The target was an HTH tetR-type domain-containing protein from Alphaproteobacteria.

Target sequence: MTKATRTKPRAISAAQQKRNEETRLAIIHSAGHLVGTKGYAGCSIAKVTELANISHGAFYLHFKNRQELFDVLLPELGMEMVAQIAIAVRGAETLEEVERRGITANIDYLVRHPHIYRVMYEATQHAPAAYKRHVELLIRGYMRSFRRILGDGVPNARQVEAIAAMMMGARSFLFMRFCEDDSDFHPLEPELIETYVRFVVAGIHTCLDTSA

Starting binder sequence: MKVRNITEKEYDELFDKIDEDYEKAEKKVKKARKKLGDAGAKKVAERLLKEVLFNFSTRFWELQTKP

Here is the predicted structure of the unmutated complex.
């Protein structure tokens, strides 16, 4: 390793890279659970390492401090939801299909991971950059679905962004209002899914009419 | 660590990659169904979905932490 001739830098093996990512995700999921149950103030590095079953040294290989973890926590937790939504809407050919598949996958994910809701709400105060990134990821995924269905002629990117934000809010509130019963969580009723789909699709068509 | 700006093209590539990974997984599940039946195909599908989600997570992390 001290040879006078140039040698290639050692690459991390695929197996080592996968183990590193698995440890990072364990930290993310442990922190998400702690924030979801105890808030950001209740999430210490010591509690994260204990829950993730890792050393403090292993934690510091990934994050310099608690705030660095918080600055990525929400978008890392939320990207799994976004990925499952993206998969669910794959191949949808109408706005109705996109919205029906999207809200169903969204609510199903929240039923399995209900604590992410508190992570999101408290991020506006504790990790505003993380909150901004999470919203950005969701909006970009949704804009991609719009372009696929409506073609390249989406007339107003700002308007589409506002519509996506309204829909994110609507889905979240429907979860809070209708999907919890005495701390048990369940999917949204099919009738309410169809109510959401009809309302939103009609609104999208109206908002994208640029006959002015 | 600083949260870098992610470009619109980078987001599009991220979502393109999950579509590609999922399509490949669907083809493998179809082959597994012919070979192993429905129960075997379900087990293969569950494993491949976890791989698709893991790859998406890794790519998103790389975008967020790129120098």
């Amino acid at each position: 390793m001290t040879k006078a001739t140039r040698t290639k830098p050692r690459a991390i093996s695929a197996a080592q890279q996968k183990r590193n990512e698995e440890t990072r995700l364990a930290i993310i999921h442990s922190a998400g659970h702690l924030v979801g149950t105890k808030g950001y103030a209740g999430c210490s590095i010591a509690k994260v390492t204990e829950l993730a079953n890792i050393s403090h040294g292993a934690f510091y290989l990934h994050f310099k401090n608690r705030q660095e973890l918080f600055d990525v926590l929400l978008p890392e937790l939320g990207m799994e939801m976004v990925a499952q939504i993206a998969i669910a809407v794959r191949g949808a050919e109408t706005l109705e299909e996109v919205e029906r598949r999207g809200i169903t996958a969204n609510i199903d994910y929240l039923v399995r991971h209900p604590h992410i809701y508190r992570v999101m709400y408290e991020a506006t105060q504790h990790a505003p950059a993380a909150y901004k990134r999470h919203v950005e990821l969701l909006i970009r995924g949704y804009m991609r679905s719009f372009r696929r269905i409506l073609g390249d002629g989406v007339p107003n990117a700002r308007q589409v962004e506002a519509i996506a934000a309204m829909m994110m809010g609507a889905r979240s509130f429907l979860f809070m209002r209708f999907c919890e019963d005495d701390s048990d969580f369940h999917p949204l009723e099919p009738e309410l899914i169809e109510t959401y789909v009809r309302f939103v699709v009609a609104g999208i068509h109206t908002c994208l009419d640029t006959s002015a | 660590m600083k949260v870098r700006n992610i470009t619109e093209k980078e987001y599009d590539e991220l979502f393109d990659k999950i579509d590609e990974d999922y399509e490949k997984a669907e083809k493998k599940v179809k082959k597994a169904r012919k070979k192993l039946g429905d129960a075997g195909a379900k087990k293969v599908a569950e494993r491949l979905l976890k791989e698709v989600l893991f790859n998406f997570s890794t790519r998103f992390w790389e975008l967020q932490t790129k120098p």

All structures and binding outcomes described here came from computation, and none was measured in an experiment.

## Variant 1: L53A

L53A, in the binder's second helix, was predicted to destabilize the complex relative to the starting design. The leucine had packed against target Q84, whereas alanine touched target E80 instead, and binder I18 shifted from target I87 to A86. A methyl group probably covered too little of this target helix. The starting design remained the incumbent.

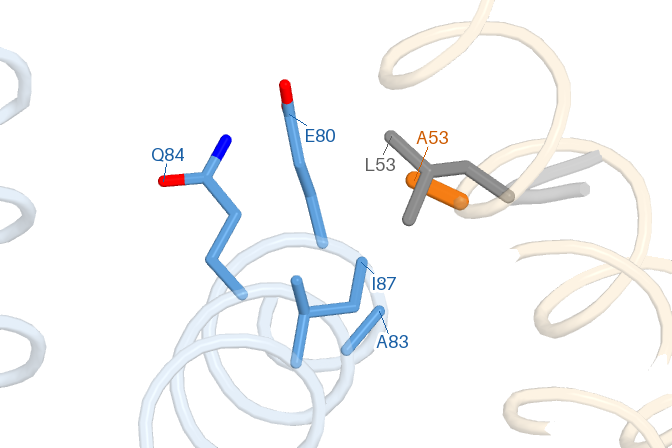
Binder L53A near target E80, A83, Q84 and I87, with the old side chain in gray, the new one in orange and target residues in blue. The close-ups each come from a single predicted structure, whose polar contacts are dashed; a bond that most other predictions lack is treated as absent in the text.

## Variant 2: S57Q

S57Q, also in the second helix, was predicted to stabilize the complex. Serine had touched only target M79. Glutamine kept that contact, reached target L25 and hydrogen-bonded to both the side chain and backbone of target E76, while binder T58 gained a hydrogen bond to target E21. The longer side chain appeared to combine extra packing with an amide within reach of polar partners. This variant became the incumbent.

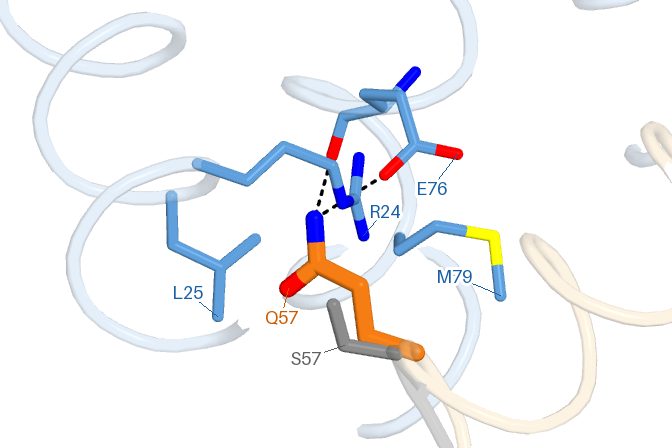
Binder S57Q with target R24, L25, E76 and M79.

## Variant 3: I6N

For I6N, in the binder's N-terminal loop, the prediction was a large destabilization. Isoleucine had packed against target R133, but asparagine held no lasting contact. Binder Y11 also lost its hydrogen bond to target E136, and binder V3 took up packing on R133. A hydrophobic side chain at position 6 probably anchored the loop in a way that a small amide could not.

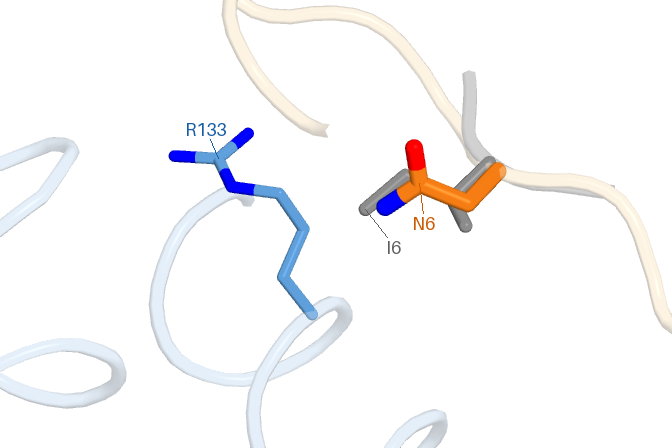
Binder I6N beside target R133.

## Variant 4: E8F+F15Y

Together, E8F+F15Y in the first helix were predicted to destabilize the complex. F8 still packed on target R140 but gave up the glutamate's salt bridge to target R147. Y15 kept contact with target V82, A86, G141 and R144, and exchanged packing on L137 and R140 for a hydrogen bond to the L137 backbone. Binder I6 also left target R133. Either the lost charge pair or a hydroxyl in a largely nonpolar site could have been responsible.

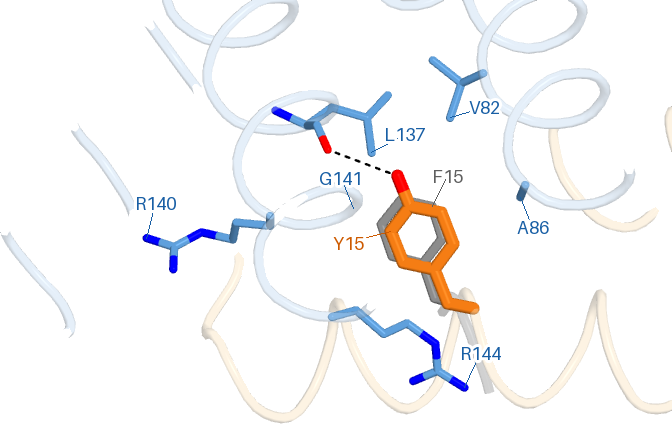
Binder F15Y among target V82, A86, L137, R140, G141 and R144.

## Variant 5: D16Q

D16Q left the predicted stability essentially unchanged. The salt bridge from this first-helix position to target R144 became a hydrogen bond to the same arginine, suggesting that a neutral polar partner sufficed. The incumbent kept D16.

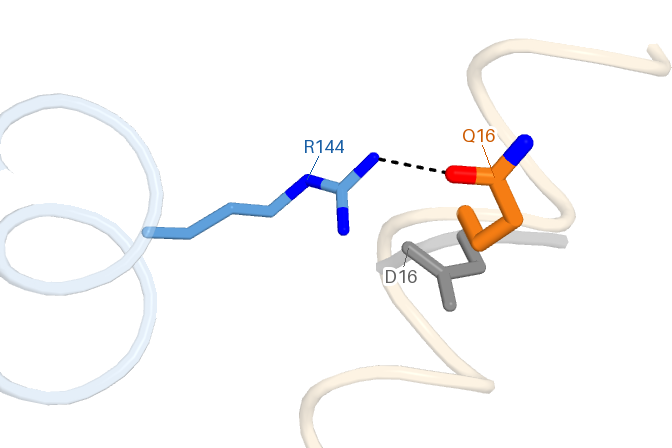
Binder D16Q beside target R144.

## Variant 6: Y11F+D19E

The first-helix pair Y11F+D19E was predicted to stabilize the complex. Without the hydroxyl, residue 11 lost its hydrogen bond and packing with target E136, kept L137 and R140, and added M79, G141 and R144. E19 retained the salt bridge to target R144 and formed another with R148, while the one to R90 became a packing contact. Binder I6 moved from target R133 to pack on L137 and hydrogen-bond through its backbone to R140.

Better burial of the ring and the longer reach of glutamate were both plausible contributors, but neither was tested alone. Both replacements joined S57Q in the new incumbent.

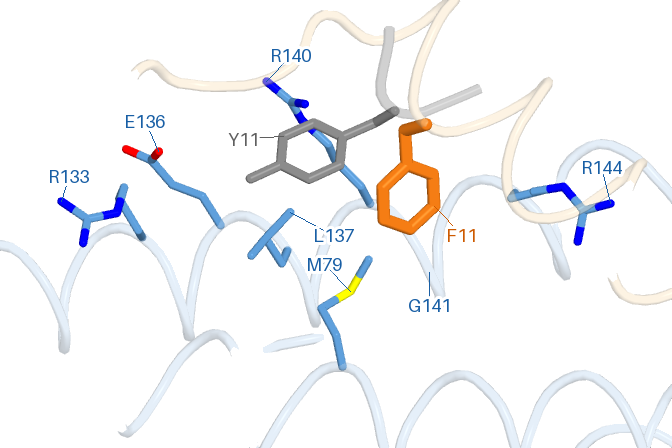
Binder Y11F with target M79, R133, E136, L137, R140, G141 and R144.

## Variant 7: P67S

Predicted stability was about the same with P67S. Neither proline nor serine at the binder's C-terminus made a persistent target contact, consistent with a position outside the interface. The replacement was not carried forward.

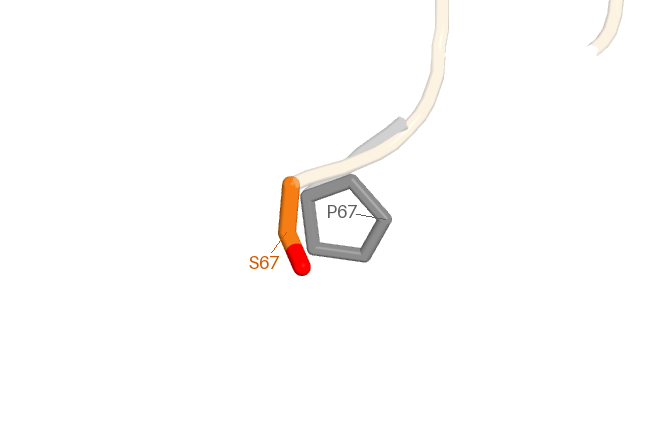
Binder P67S, with no target residue close enough to be drawn.

## Variant 8: Y22L+L49V

Y22L+L49V was predicted neither to stabilize nor to destabilize the complex appreciably. In the first helix, L22 packed on target I87 and R90 as tyrosine had, suggesting that an aliphatic side chain could serve there. In the second, V49 only grazed target I87, like the leucine before it. Binder E19 traded its salt bridges with target R144 and R148 for one with R90, so its exact partner seemed flexible. The incumbent stood.

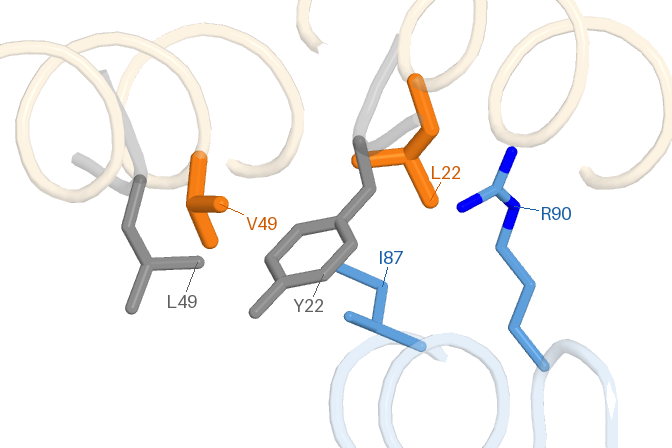
Binder Y22L and L49V near target I87 and R90.

## Variant 9: F15M

F15M had no clear effect on predicted stability and was not adopted. Methionine preserved packing on target V82 and R144 but lost the ring's contacts with M79 and A86, while binder I18 gained contact with target A83. A flexible hydrophobic side chain apparently filled enough of the site, perhaps helped by its neighbor.

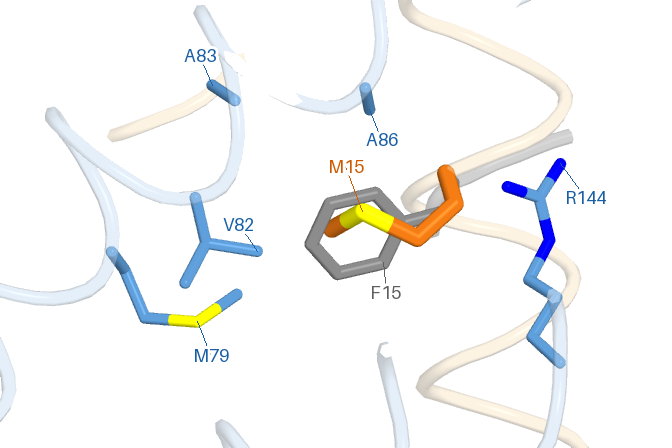
Binder F15M among target M79, V82, A83, A86 and R144.

## Variant 10: N5V+E26S

With N5V+E26S, the complex was predicted to be about as stable as the incumbent's. In the loop, valine packed on target R133, which asparagine had only brushed. In the first helix, serine gave up the glutamate's salt bridge to target R90 and made no lasting contact. The effects may have been small or may have cancelled, and neither replacement was kept.

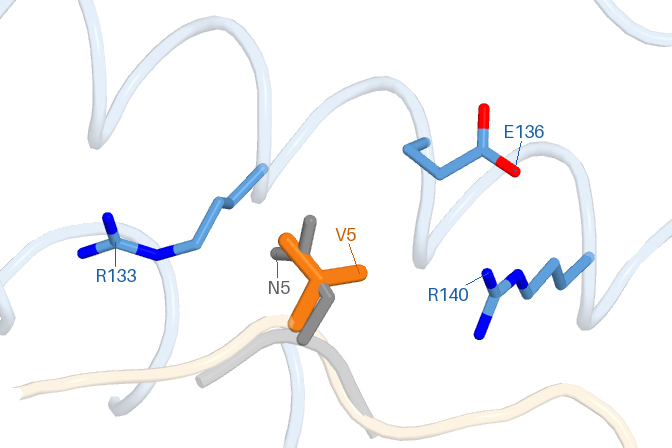
Binder N5V near target R133, E136 and R140.

## Variant 11: E8W+I18R

E8W+I18R, both in the first helix, was predicted to destabilize the complex. W8 packed on target R140 and M143, where glutamate had made only marginal contact with R140. R18 kept the isoleucine's packing on target I87 and added packing and a backbone hydrogen bond at target A83.

Elsewhere, binder E19 lost its salt bridge to target R148, binder L53 left target Q84, and binder Q57 exchanged its bond to the target E76 backbone for one to E80. A positive charge on a nonpolar patch near target arginines may have been costly, although the effect of W8 could not be separated.

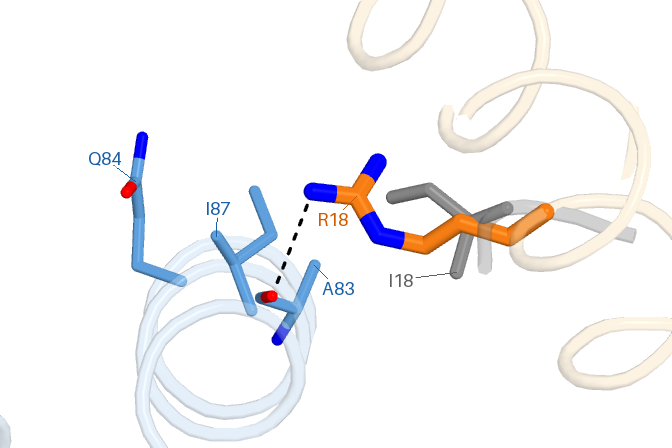
Binder I18R with target A83, Q84 and I87.

## Variant 12: K30E

The charge reversal K30E made little difference to predicted stability. Neither side chain at this first-helix position engaged the target steadily. A backbone hydrogen bond appeared between binder T7 and target R140 without evident benefit, and the incumbent was retained.

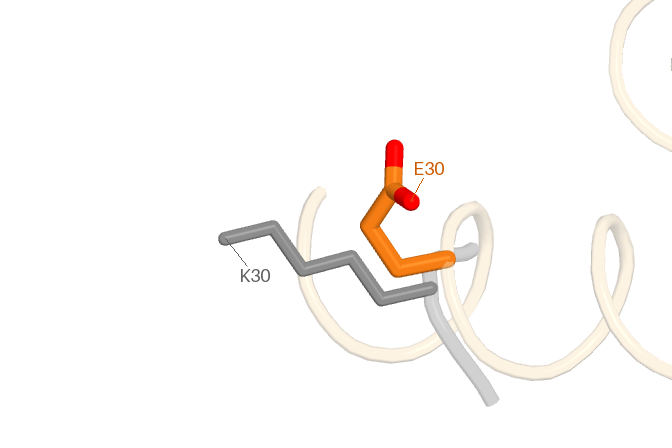
Binder K30E, with no target residue near enough to be shown.

## Variant 13: N5A

N5A was predicted to leave the complex about as stable as before. Alanine lost the asparagine's glancing contact with target R133, and the backbone of binder T7 again bonded to target R140. The side chain at this loop position appeared to contribute little, and N5 stayed.

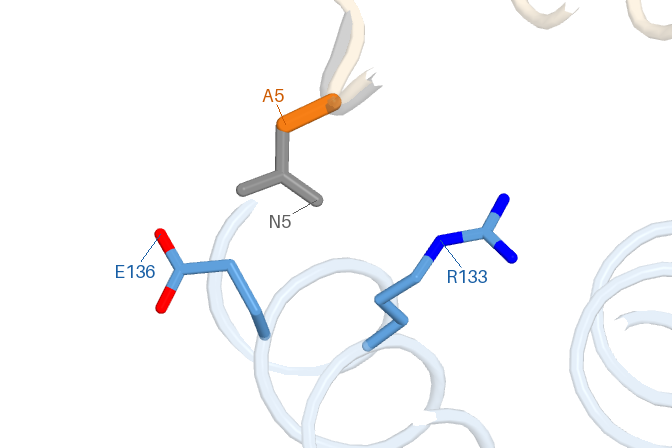
Binder N5A near target R133 and E136.

## Variant 14: D12W+I18Y

For D12W+I18Y in the first helix, no net change in stability was predicted. W12 lay against target R144, R147 and R148, whereas aspartate had scarcely reached R144. Y18 added target A83 to the existing contact with I87. However, binder L53 left target Q84, and binder Q57 swapped its hydrogen bonds with target E76 for one with E80. Gains on the first helix may have been offset on the second, and the incumbent was unchanged.

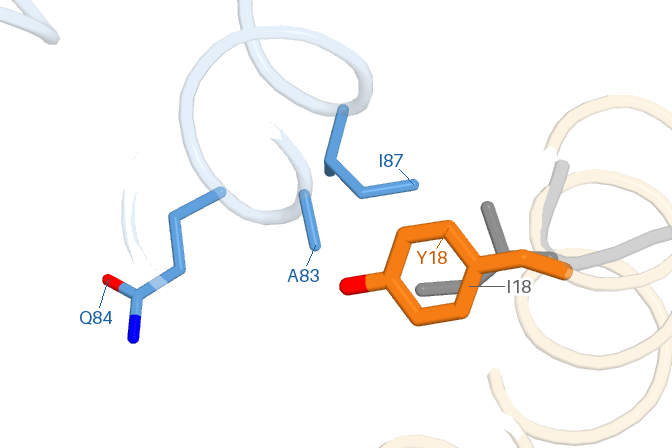
Binder I18Y with target A83, Q84 and I87.

## Variant 15: T7F+F56W

T7F+F56W was predicted to destabilize the complex severely. In the loop, F7 made no stable contact, where threonine had lightly touched target R140. In the second helix, W56 kept target A83 but exchanged M79 for I87. Binder F11 also lost target M79, and binder I6 returned to target R133 from L137 and R140. The larger indole may have disturbed packing around M79, or F7 may have displaced the loop. Both replacements were rejected.

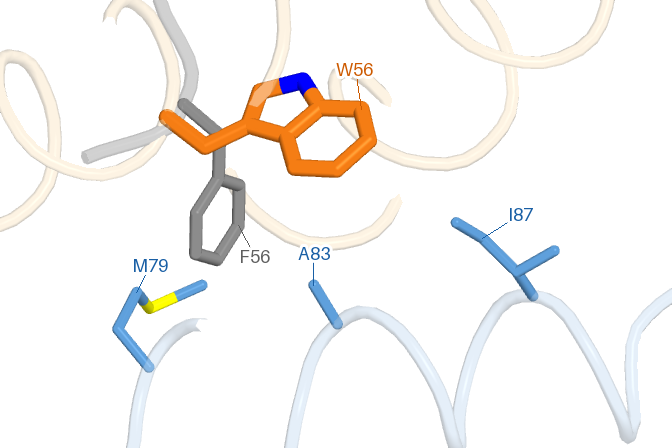
Binder F56W with target M79, A83 and I87.

## Final design and target preferences

The best design was variant 6, carrying Y11F+D19E+S57Q. Relative to the start, it was predicted to stabilize the complex substantially, and its interface was modelled with confidence.

Final binder sequence: MKVRNITEKEFDELFDKIEEDYEKAEKKVKKARKKLGDAGAKKVAERLLKEVLFNFQTRFWELQTKP

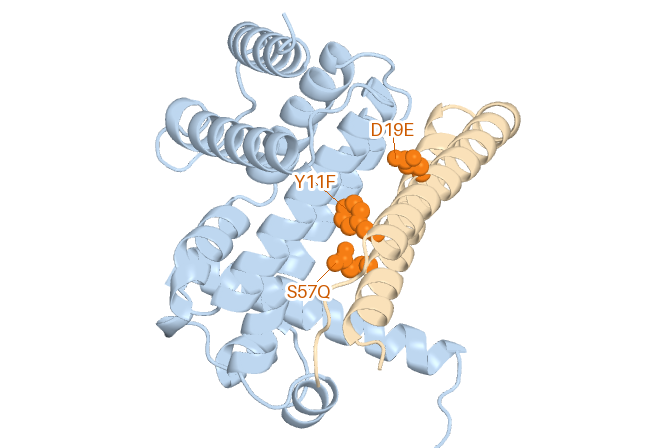
The whole final complex, with the target in pale blue, the binder in pale orange and side chains that differ from the start as orange spheres.

The predictions favored a hydrophobic center with polar contacts around it. Binder F11, F15, F56 and F60 surrounded target M79 and covered neighboring V82, A83 and L137, with methionine tolerated at position 15. Hydrophobic side chains were preferred at binder position 6, against target L137, and at position 53, against target Q84. Binder I18 and Y22 covered target I87, where tyrosine at 18 and leucine at 22 were each tolerated within a pair. Binder F54 and W61 packed on the target region around E21, R24 and L25, although neither was varied.

At binder position 57, the predictions favored glutamine, long enough to reach target L25 and E76. Acidic side chains at binder positions 16 and 19 complemented target R144 and R148, though glutamine also served at 16. Binder positions 5, 30 and 67 appeared permissive.

The clearest changes to avoid were a small polar residue at binder position 6 and truncation at 53. Aromatics at 7 or 8, tyrosine at 15, arginine at 18 and tryptophan at 56 appeared only in pairs predicted to destabilize the complex, so each warranted caution without being individually implicated.